An antibody Fv against the sulfur carrier protein ThiS

The surface we are looking at belongs to ThiS, a sulfur carrier protein from Ferrimonas. Our starting antibody Fv covers short helical stretches and the neighbouring strands and loops, where leucines and a valine lie among polar side chains.

Here is the target: MNIILNQQAADLNTLLVGTPTVAALLHALQQDKAGVAVAQNDTIVSRSQWASTLIDAGDRIDIFSVIAGG

And here is the starting binder: VH: EVQLVESGGGVVQPGRSLRLSCAASGFTFSNYLMHWVRQAPGKGPEWVAVISVDGDSTHSADSVKGRFTISRDNSFNTLYLQMNSLGPEDTAVYYCARNRDYDDDTFYPYYFAFWGQGTLVTVSS VL: QSVLTQPPSVSGAPGQRVTISCTGSSSNIGRGFYVHWYQQLPGRAPKLLIFDDNKRPSGVPDRFSGSKSGTSASLAITGLQTEDEAYYYCQSLEFNSLALVFGGGTKVTVL

Predicted complex (target, then binder):
Amino acid sequence: MNIILNQQAADLNTLLVGTPTVAALLHALQQDKAGVAVAQNDTIVSRSQWASTLIDAGDRIDIFSVIAGG
Amino acid sequence: EVQLVESGGGVVQPGRSLRLSCAASGFTFSNYLMHWVRQAPGKGPEWVAVISVDGDSTHSADSVKGRFTISRDNSFNTLYLQMNSLGPEDTAVYYCARNRDYDDDTFYPYYFAFWGQGTLVTVSS
Amino acid sequence: QSVLTQPPSVSGAPGQRVTISCTGSSSNIGRGFYVHWYQQLPGRAPKLLIFDDNKRPSGVPDRFSGSKSGTSASLAITGLQTEDEAYYYCQSLEFNSLALVFGGGTKVTVL
Repeated sequence: MNIILNQQAADLNTLLVGTPTVAALLHALQQDKAGVAVAQNDTIVSRSQWASTLIDAGDRIDIFSVIAGG
Repeated sequence: EVQLVESGGGVVQPGRSLRLSCAASGFTFSNYLMHWVRQAPGKGPEWVAVISVDGDSTHSADSVKGRFTISRDNSFNTLYLQMNSLGPEDTAVYYCARNRDYDDDTFYPYYFAFWGQGTLVTVSS
Repeated sequence: QSVLTQPPSVSGAPGQRVTISCTGSSSNIGRGFYVHWYQQLPGRAPKLLIFDDNKRPSGVPDRFSGSKSGTSASLAITGLQTEDEAYYYCQSLEFNSLALVFGGGTKVTVL
């Protein structure tokens, strides 16, 4: 399953095993932690939706840090 | 008991090809991503490639991309590395490696709990 | 040429403490990726020593410990023993290439 991860090509089949959720991807990349945000096709996926949000072939996934305050 | 046994190493001239094998036992081979890692004499290890559980997807280091092909045969519990266009920089011990067991439907594929004994590849002119 | 930088050697007398540094960058250790450590005895394959920054597999003595801060990690060996004379490698993930990356290794010599 090929995706665009932070603007580069990635194949989820070499990153994780099992159901390709946003949560599974973050866990495989050790980014399932505080201060991380995820966008799927330019739409923010809230932390409560990570486990139920499936990733499809061709998706653009952006993982980035969220700095609180300002 | 997890066992990984590499074979197929030897001395080859630059520009030649070599195919490595890794026989796996003691676990359900088809459930795991599998890796090749190499180590040149006197140097640290270098990750070479990973292959998906079904064998249809691969990812490899830039240093070997286009020259090396990782593959697997799940019916014979065997991992392979086809190495083409070998140069002196490819001289190394080649290890077959597996991640630790995972706790649920995901795992951390990014460290190696199990290593084979290695097979030596020497590329000499 | 190693992405992660380690000192080439450290030494200590039996019973002393030695530390081994592992320095990366913001695209690997600094992104929060775990650091793992391997011990390699002469003529042997590497053996997992520390995983997930600071966790020990079963059978690894508690005199081995790991820590991480910023873009760097450290392995500490306390109560140094002659059997600890080996090469030690750190390892992490490089996000920009999704490649696993290792340090060049540190030889620990017991005096």

Every structure and every effect on binding here is computed, not measured. HC and LC mark the binder's heavy and light chains, and numbering runs sequentially along each chain. Each step builds on the current lead, the best design so far, and its edits are kept only if they improve on it.

We begin with LC F33A and LC N96S, and with these in place the binder is predicted to bind about the same. In CDR-L1, position 33 gives up target L29, and in CDR-L3, position 96 loses a backbone hydrogen bond to target Q8. LC L93 and F95 now cover target L29, which may compensate. The starting design stays.

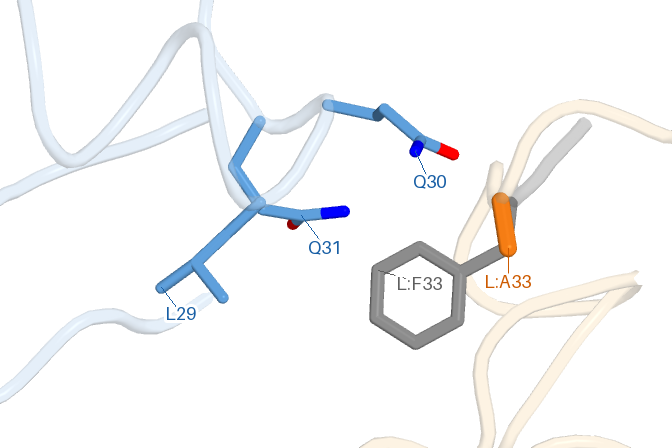
LC F33A near target L29, Q30 and Q31, with the old side chain gray, the new one orange and target residues blue. Dashes in these pictures mark polar contacts in a single prediction; the text counts only contacts that most of the models share.

Next come HC Y102L, HC F107Y and LC Y34W, and their predicted consequence for complex formation is essentially nil. In CDR-H3, position 102 has no steady contact either way, while 107 trades target V17 for H27. The tryptophan, another large aromatic, preserves the tyrosine's packing and backbone hydrogen bond at target Q30.

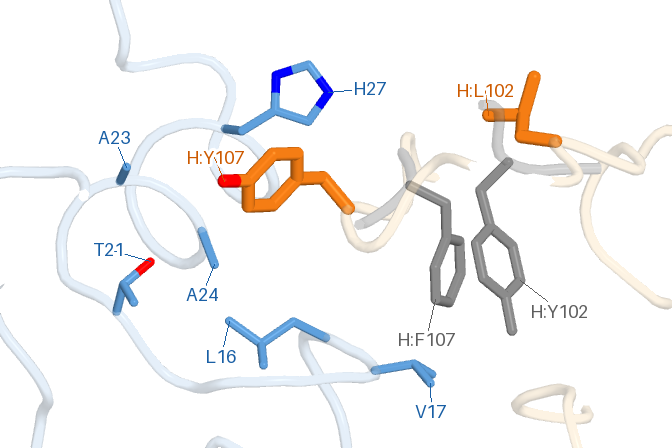
HC F107Y and Y102L, with target V17, A24 and H27.

What do HC S57A and LC F95S do? They sharply lower predicted affinity, leaving no reliable placement on the target. The CDR-H2 serine had hydrogen-bonded to target D11 and N13, and the phenylalanine had rested against target L5 and N6. Losing either the hydroxyl or the ring could be responsible.

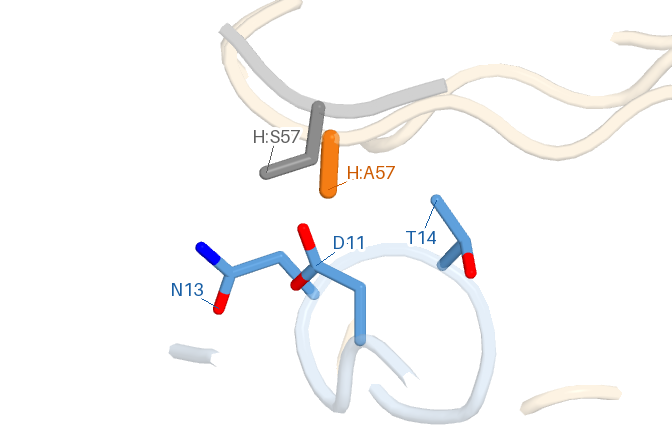
HC S57A laid onto the earlier pose, with target D11, N13 and T14.

For HC T106D with LC F33L, predicted binding strength is higher than for the current lead. The threonine only grazed target V17 and H27, and the aspartate makes no steady contact. LC position 33 shifts from target L29 to Q30, while LC F95 leaves target N6 for L29 and Q31. The smaller leucine may let the loops settle better, but neither edit is isolated. Both carry forward.

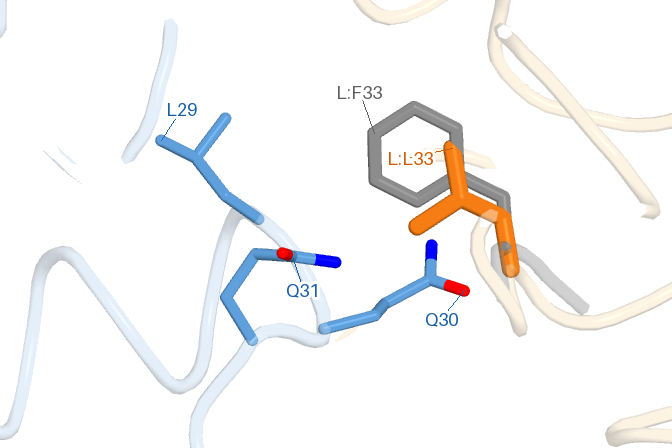
LC F33L beside target L29, Q30 and Q31.

With HC F107D, P109S and Y110N in place, the binder is expected to bind better. In the current lead, HC F107 meets target H27, Y110 meets target A28, and P109 touches only lightly. Their polar replacements make little or no contact. Instead, HC Y108 extends onto target A24 and A28, and LC R31 regains a backbone hydrogen bond to target Q31. Perhaps a less crowded CDR-H3 seats its remaining tyrosine better. These edits join the current lead.

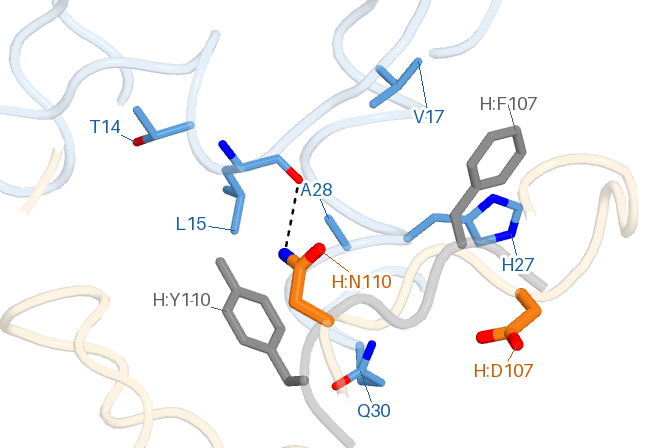
HC Y110N and F107D, with target L15, V17, H27 and A28.

Now take HC S57E and LC Y34R, whose computed effect is a large loss, with no dependable bound arrangement. The serine had hydrogen-bonded to target D11, which a glutamate could repel. The tyrosine had lain against target Q30, and a flexible, charged arginine may be a poor substitute.

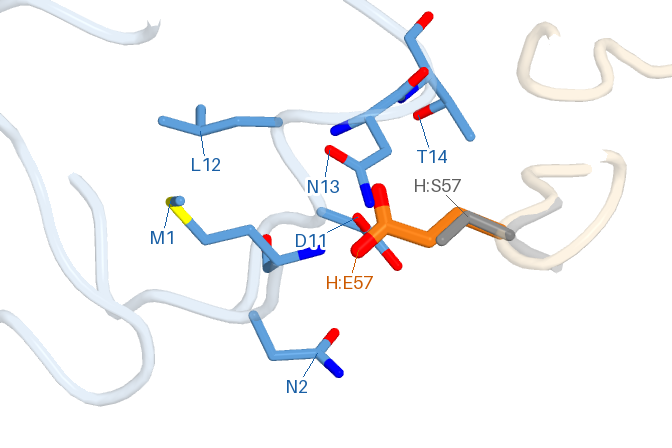
HC S57E laid onto the earlier pose, near target D11 and N13.

Here's what HC H59Q and LC L93I do: they greatly reduce predicted affinity. Yet the CDR-H2 glutamine still meets target T14, and the isoleucine brushes target L15 and L29 as leucine did. LC R31 loses its packing against target Q31, but the contacts hardly explain so large a drop.

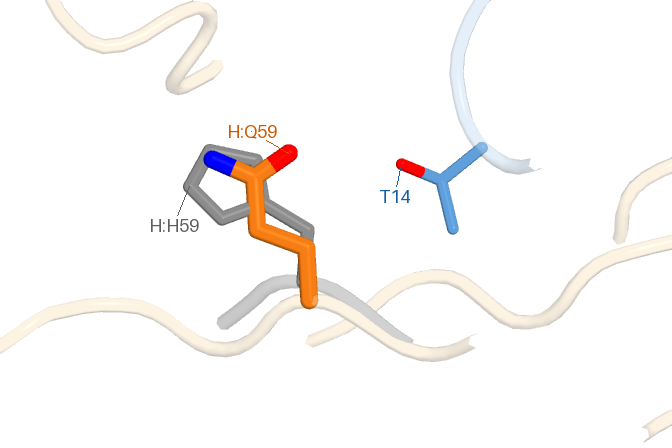
HC H59Q beside target T14.

The LC G32A and LC F95L variant has a modelled binding strength far below the current lead's. Position 32 still skims target Q30 and K33. Leucine at 95 keeps target L29 but loses N6, which the ring had reached again. LC R31 loses its Q31 packing and its hydrogen bond to the backbone of target I63. The shorter side chain or a less flexible CDR-L1 could be the cause.

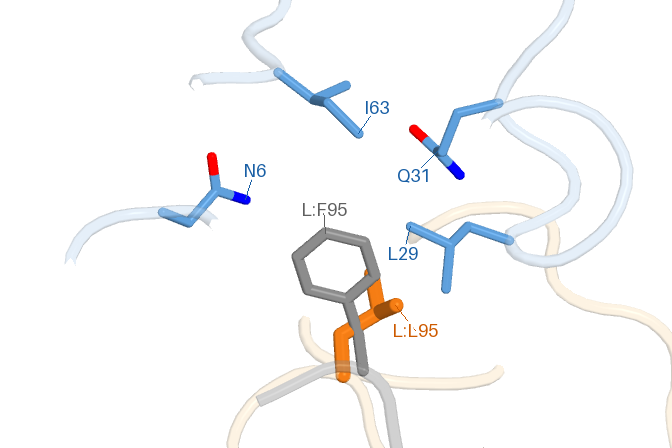
LC F95L among target N6, L29, Q31 and I63.

With HC Y108F, LC L93M and LC L98S, the binder is predicted to bind much worse, and its position becomes uncertain. The tyrosine had covered target A24, H27 and A28, and both leucines had lightly touched target L29. The missing hydroxyl may matter, or the leucines may support their loop.

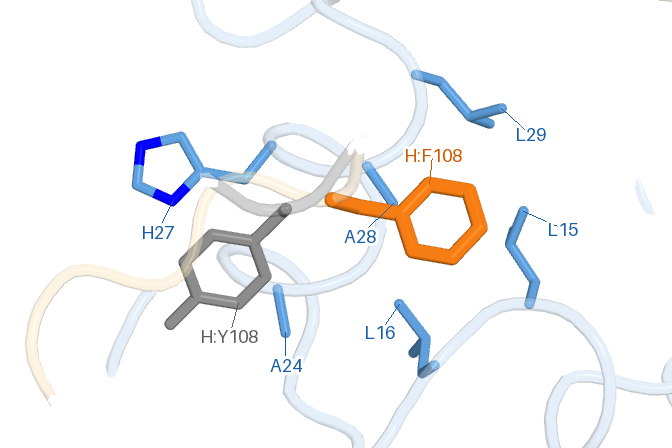
HC Y108F laid onto the earlier pose, with target A24, H27 and A28.

For HC H59D and HC Y108P, the predicted consequence is a steep loss. Aspartate only grazes target T14, where histidine had packed. Proline keeps target H27 and A28 but misses A24. Both replace an aromatic ring with something smaller, which probably leaves this surface less well covered.

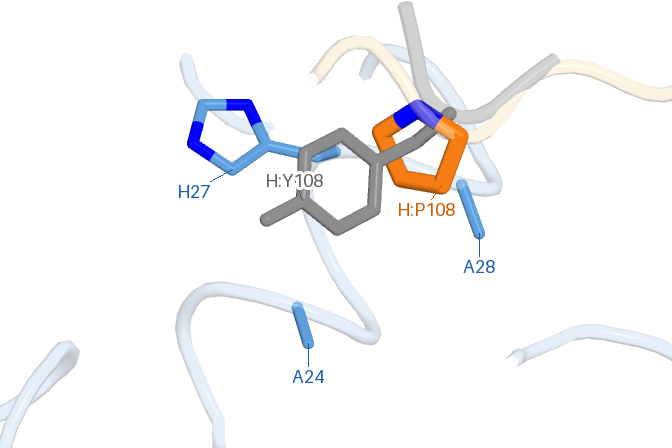
HC Y108P against target A24, H27 and A28.

What about HC S57H and LC R31L? They lower predicted affinity. Histidine keeps the hydrogen bond to target D11 and adds packing there and at N13. Leucine retains a backbone bond to target Q31, but loses arginine's other contacts with target Q31, K33 and I63. Since leucine's side chain cannot donate hydrogen bonds, it is the likelier cause, even though CDR-L3 gains contacts.

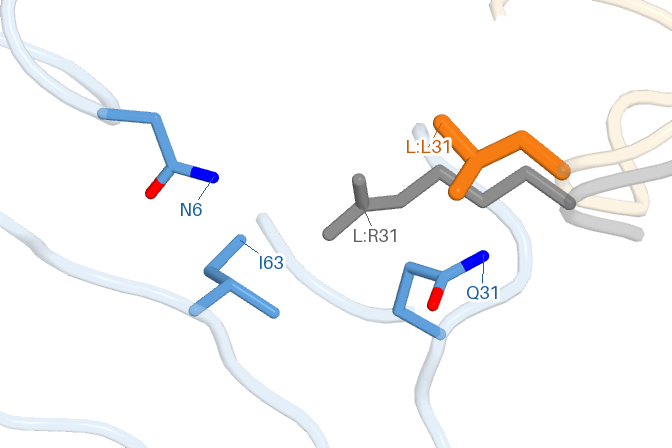
LC R31L near target N6, Q31 and I63.

With HC N110I and LC F95N, expected binding strength is far lower than the current lead's, and no convincing complex forms. The HC asparagine had only brushed target L15, whereas the phenylalanine had spanned target N6 and L29. A small amide seems ill suited to covering that leucine, though the isoleucine may contribute.

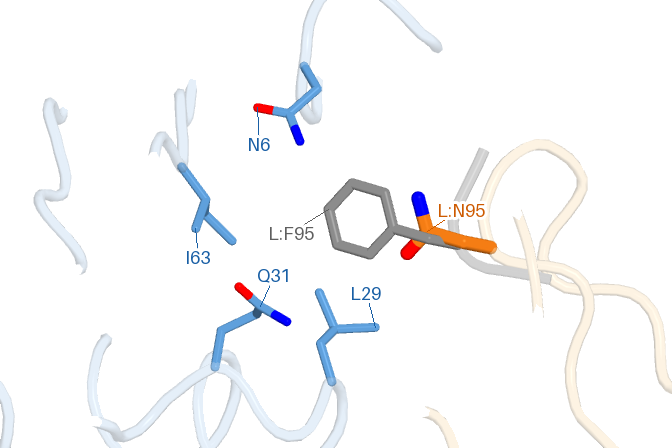
LC F95N with target N6, L29, Q31 and I63.

Put in LC R31Y and LC L98P, and the binder is predicted to bind far worse, without a trustworthy orientation. Tyrosine is unlikely to reproduce arginine's hydrogen bonds around target Q31 and I63. Proline may also distort CDR-L3, where leucine had skimmed target L5, A10 and L29.

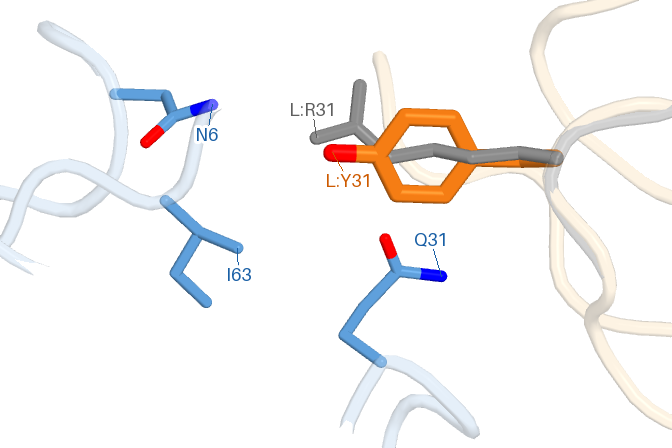
LC R31Y laid onto the earlier pose, near target N6, Q31 and I63.

HC S57Y, HC S109H and LC L98I bring a large computed loss in complex formation. Tyrosine lies against target M1, D11 and N13, but the D11 hydrogen bond is gone. Position 109 loses its light touch on target Q30, and isoleucine settles on target L15. HC Y108 loses target A24 and LC R31 loses target I63, so the added bulk may be displacing better contacts.

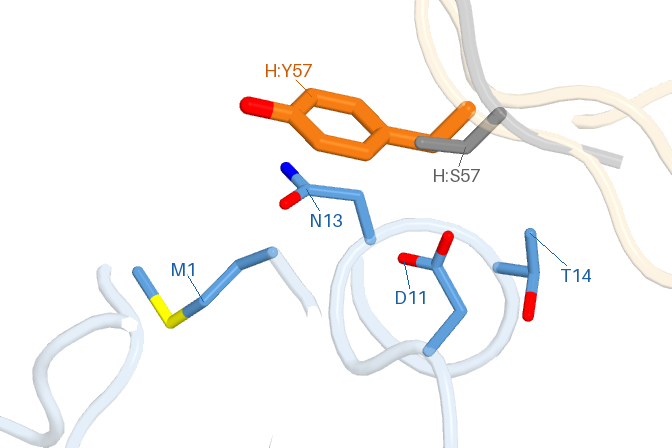
HC S57Y with target M1, D11, N13 and T14.

Here's what HC Y108F, LC L33Y and LC Y34F do: they cut predicted affinity severely, leaving the placement unresolved. The original residues had met target A24, H27 and A28, then L29, then Q30, respectively. Two hydroxyls vanish and position 33 grows, and we cannot separate those effects.

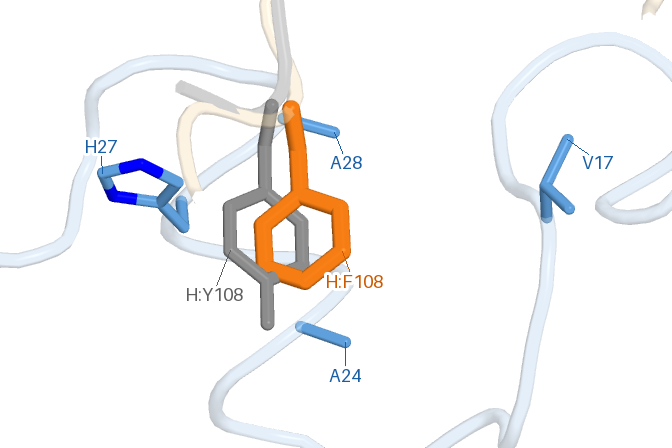
HC Y108F with target V17, A24, H27 and A28.

For HC D101E, Y102L and N110F, modelled binding strength falls far below the current lead's. Positions 101 and 102 make no steady contact before or after. Position 110, formerly grazing target L15, now lies against target V66 and I67 in a different binding arrangement. The ring finds a hydrophobic patch, but apparently at the expense of the earlier fit.

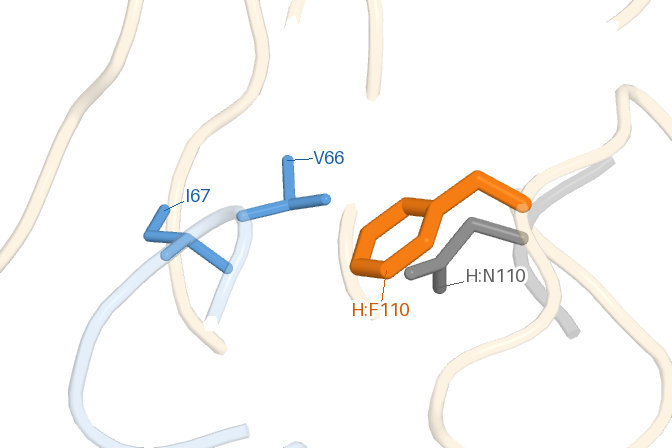
HC N110F near target V66 and I67, with the old binder laid onto the new pose.

With LC Y34N, L93I and L98K, the binder is expected to bind much more weakly, and cannot be placed with confidence. Asparagine removes the ring that lay on target Q30. Both leucines had bordered target L29, and lysine would bring a charge to that largely nonpolar spot, which may be costly.

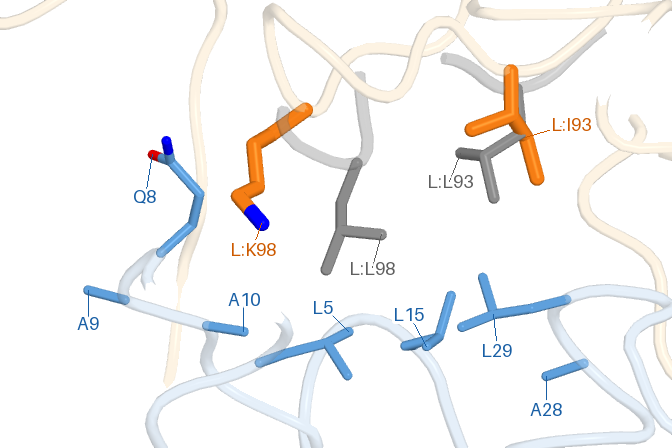
LC L98K and L93I laid onto the earlier pose, with target L5, A10, L15 and L29.

Pairing HC S57E with LC F95L gives a large predicted loss, with no credible docking. The edits replace the serine bonded to target D11 and the ring on target N6 and L29. The earlier F95L variant could still be placed and neither S57E variant can, which suggests that acid facing acid adds to the damage.

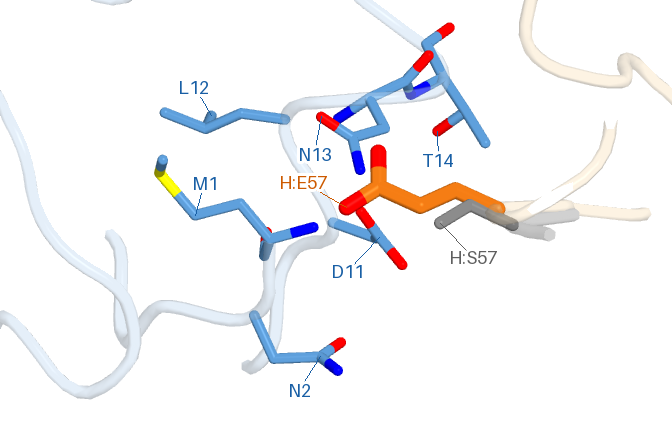
HC S57E laid onto the earlier pose, beside target D11, N13 and T14.

The best design, then, comes from the fifth step and carries HC T106D, F107D, P109S and Y110N with LC F33L. It is predicted to bind far better than the start, with a confidently modelled interface.

Its sequence is: VH: EVQLVESGGGVVQPGRSLRLSCAASGFTFSNYLMHWVRQAPGKGPEWVAVISVDGDSTHSADSVKGRFTISRDNSFNTLYLQMNSLGPEDTAVYYCARNRDYDDDDDYSNYFAFWGQGTLVTVSS VL: QSVLTQPPSVSGAPGQRVTISCTGSSSNIGRGLYVHWYQQLPGRAPKLLIFDDNKRPSGVPDRFSGSKSGTSASLAITGLQTEDEAYYYCQSLEFNSLALVFGGGTKVTVL

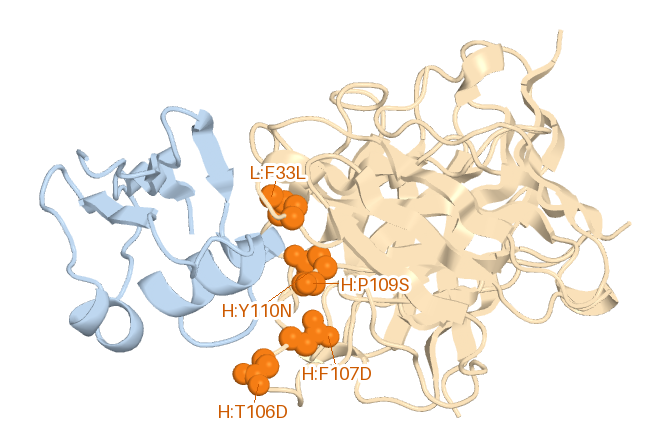
The final complex, with the target pale blue, the binder pale orange and side chains that differ from the start as orange spheres.

So what does this target want? Edits always came in groups, so preferences at single positions remain inferences. On the heavy chain, the predictions favor a small hydrogen-bonding serine at 57 for target D11, histidine at 59 against target T14, and tyrosine at 108 across target A24, H27 and A28, with small polar neighbours in CDR-H3. HC L33, V50, S52 and V53, never edited, cover target N13, T14 and V17.

On the light chain, they favor arginine at 31 for hydrogen bonds to target Q31 and the I63 backbone, leucine at 33 beside target L29, tyrosine or perhaps tryptophan at 34 on target Q30, and phenylalanine at 95 spanning target N6 and L29. The leucines at LC 93 and 98 seem best left alone, despite their light contacts.

The predictions argue against an acid or a bulky ring opposite target D11, against shrinking the aromatics at HC 108 and LC 34 and 95, and against replacing LC R31. New contacts alone are a poor guide: the designs predicted to bind better shed aromatic bulk while keeping these central residues in place.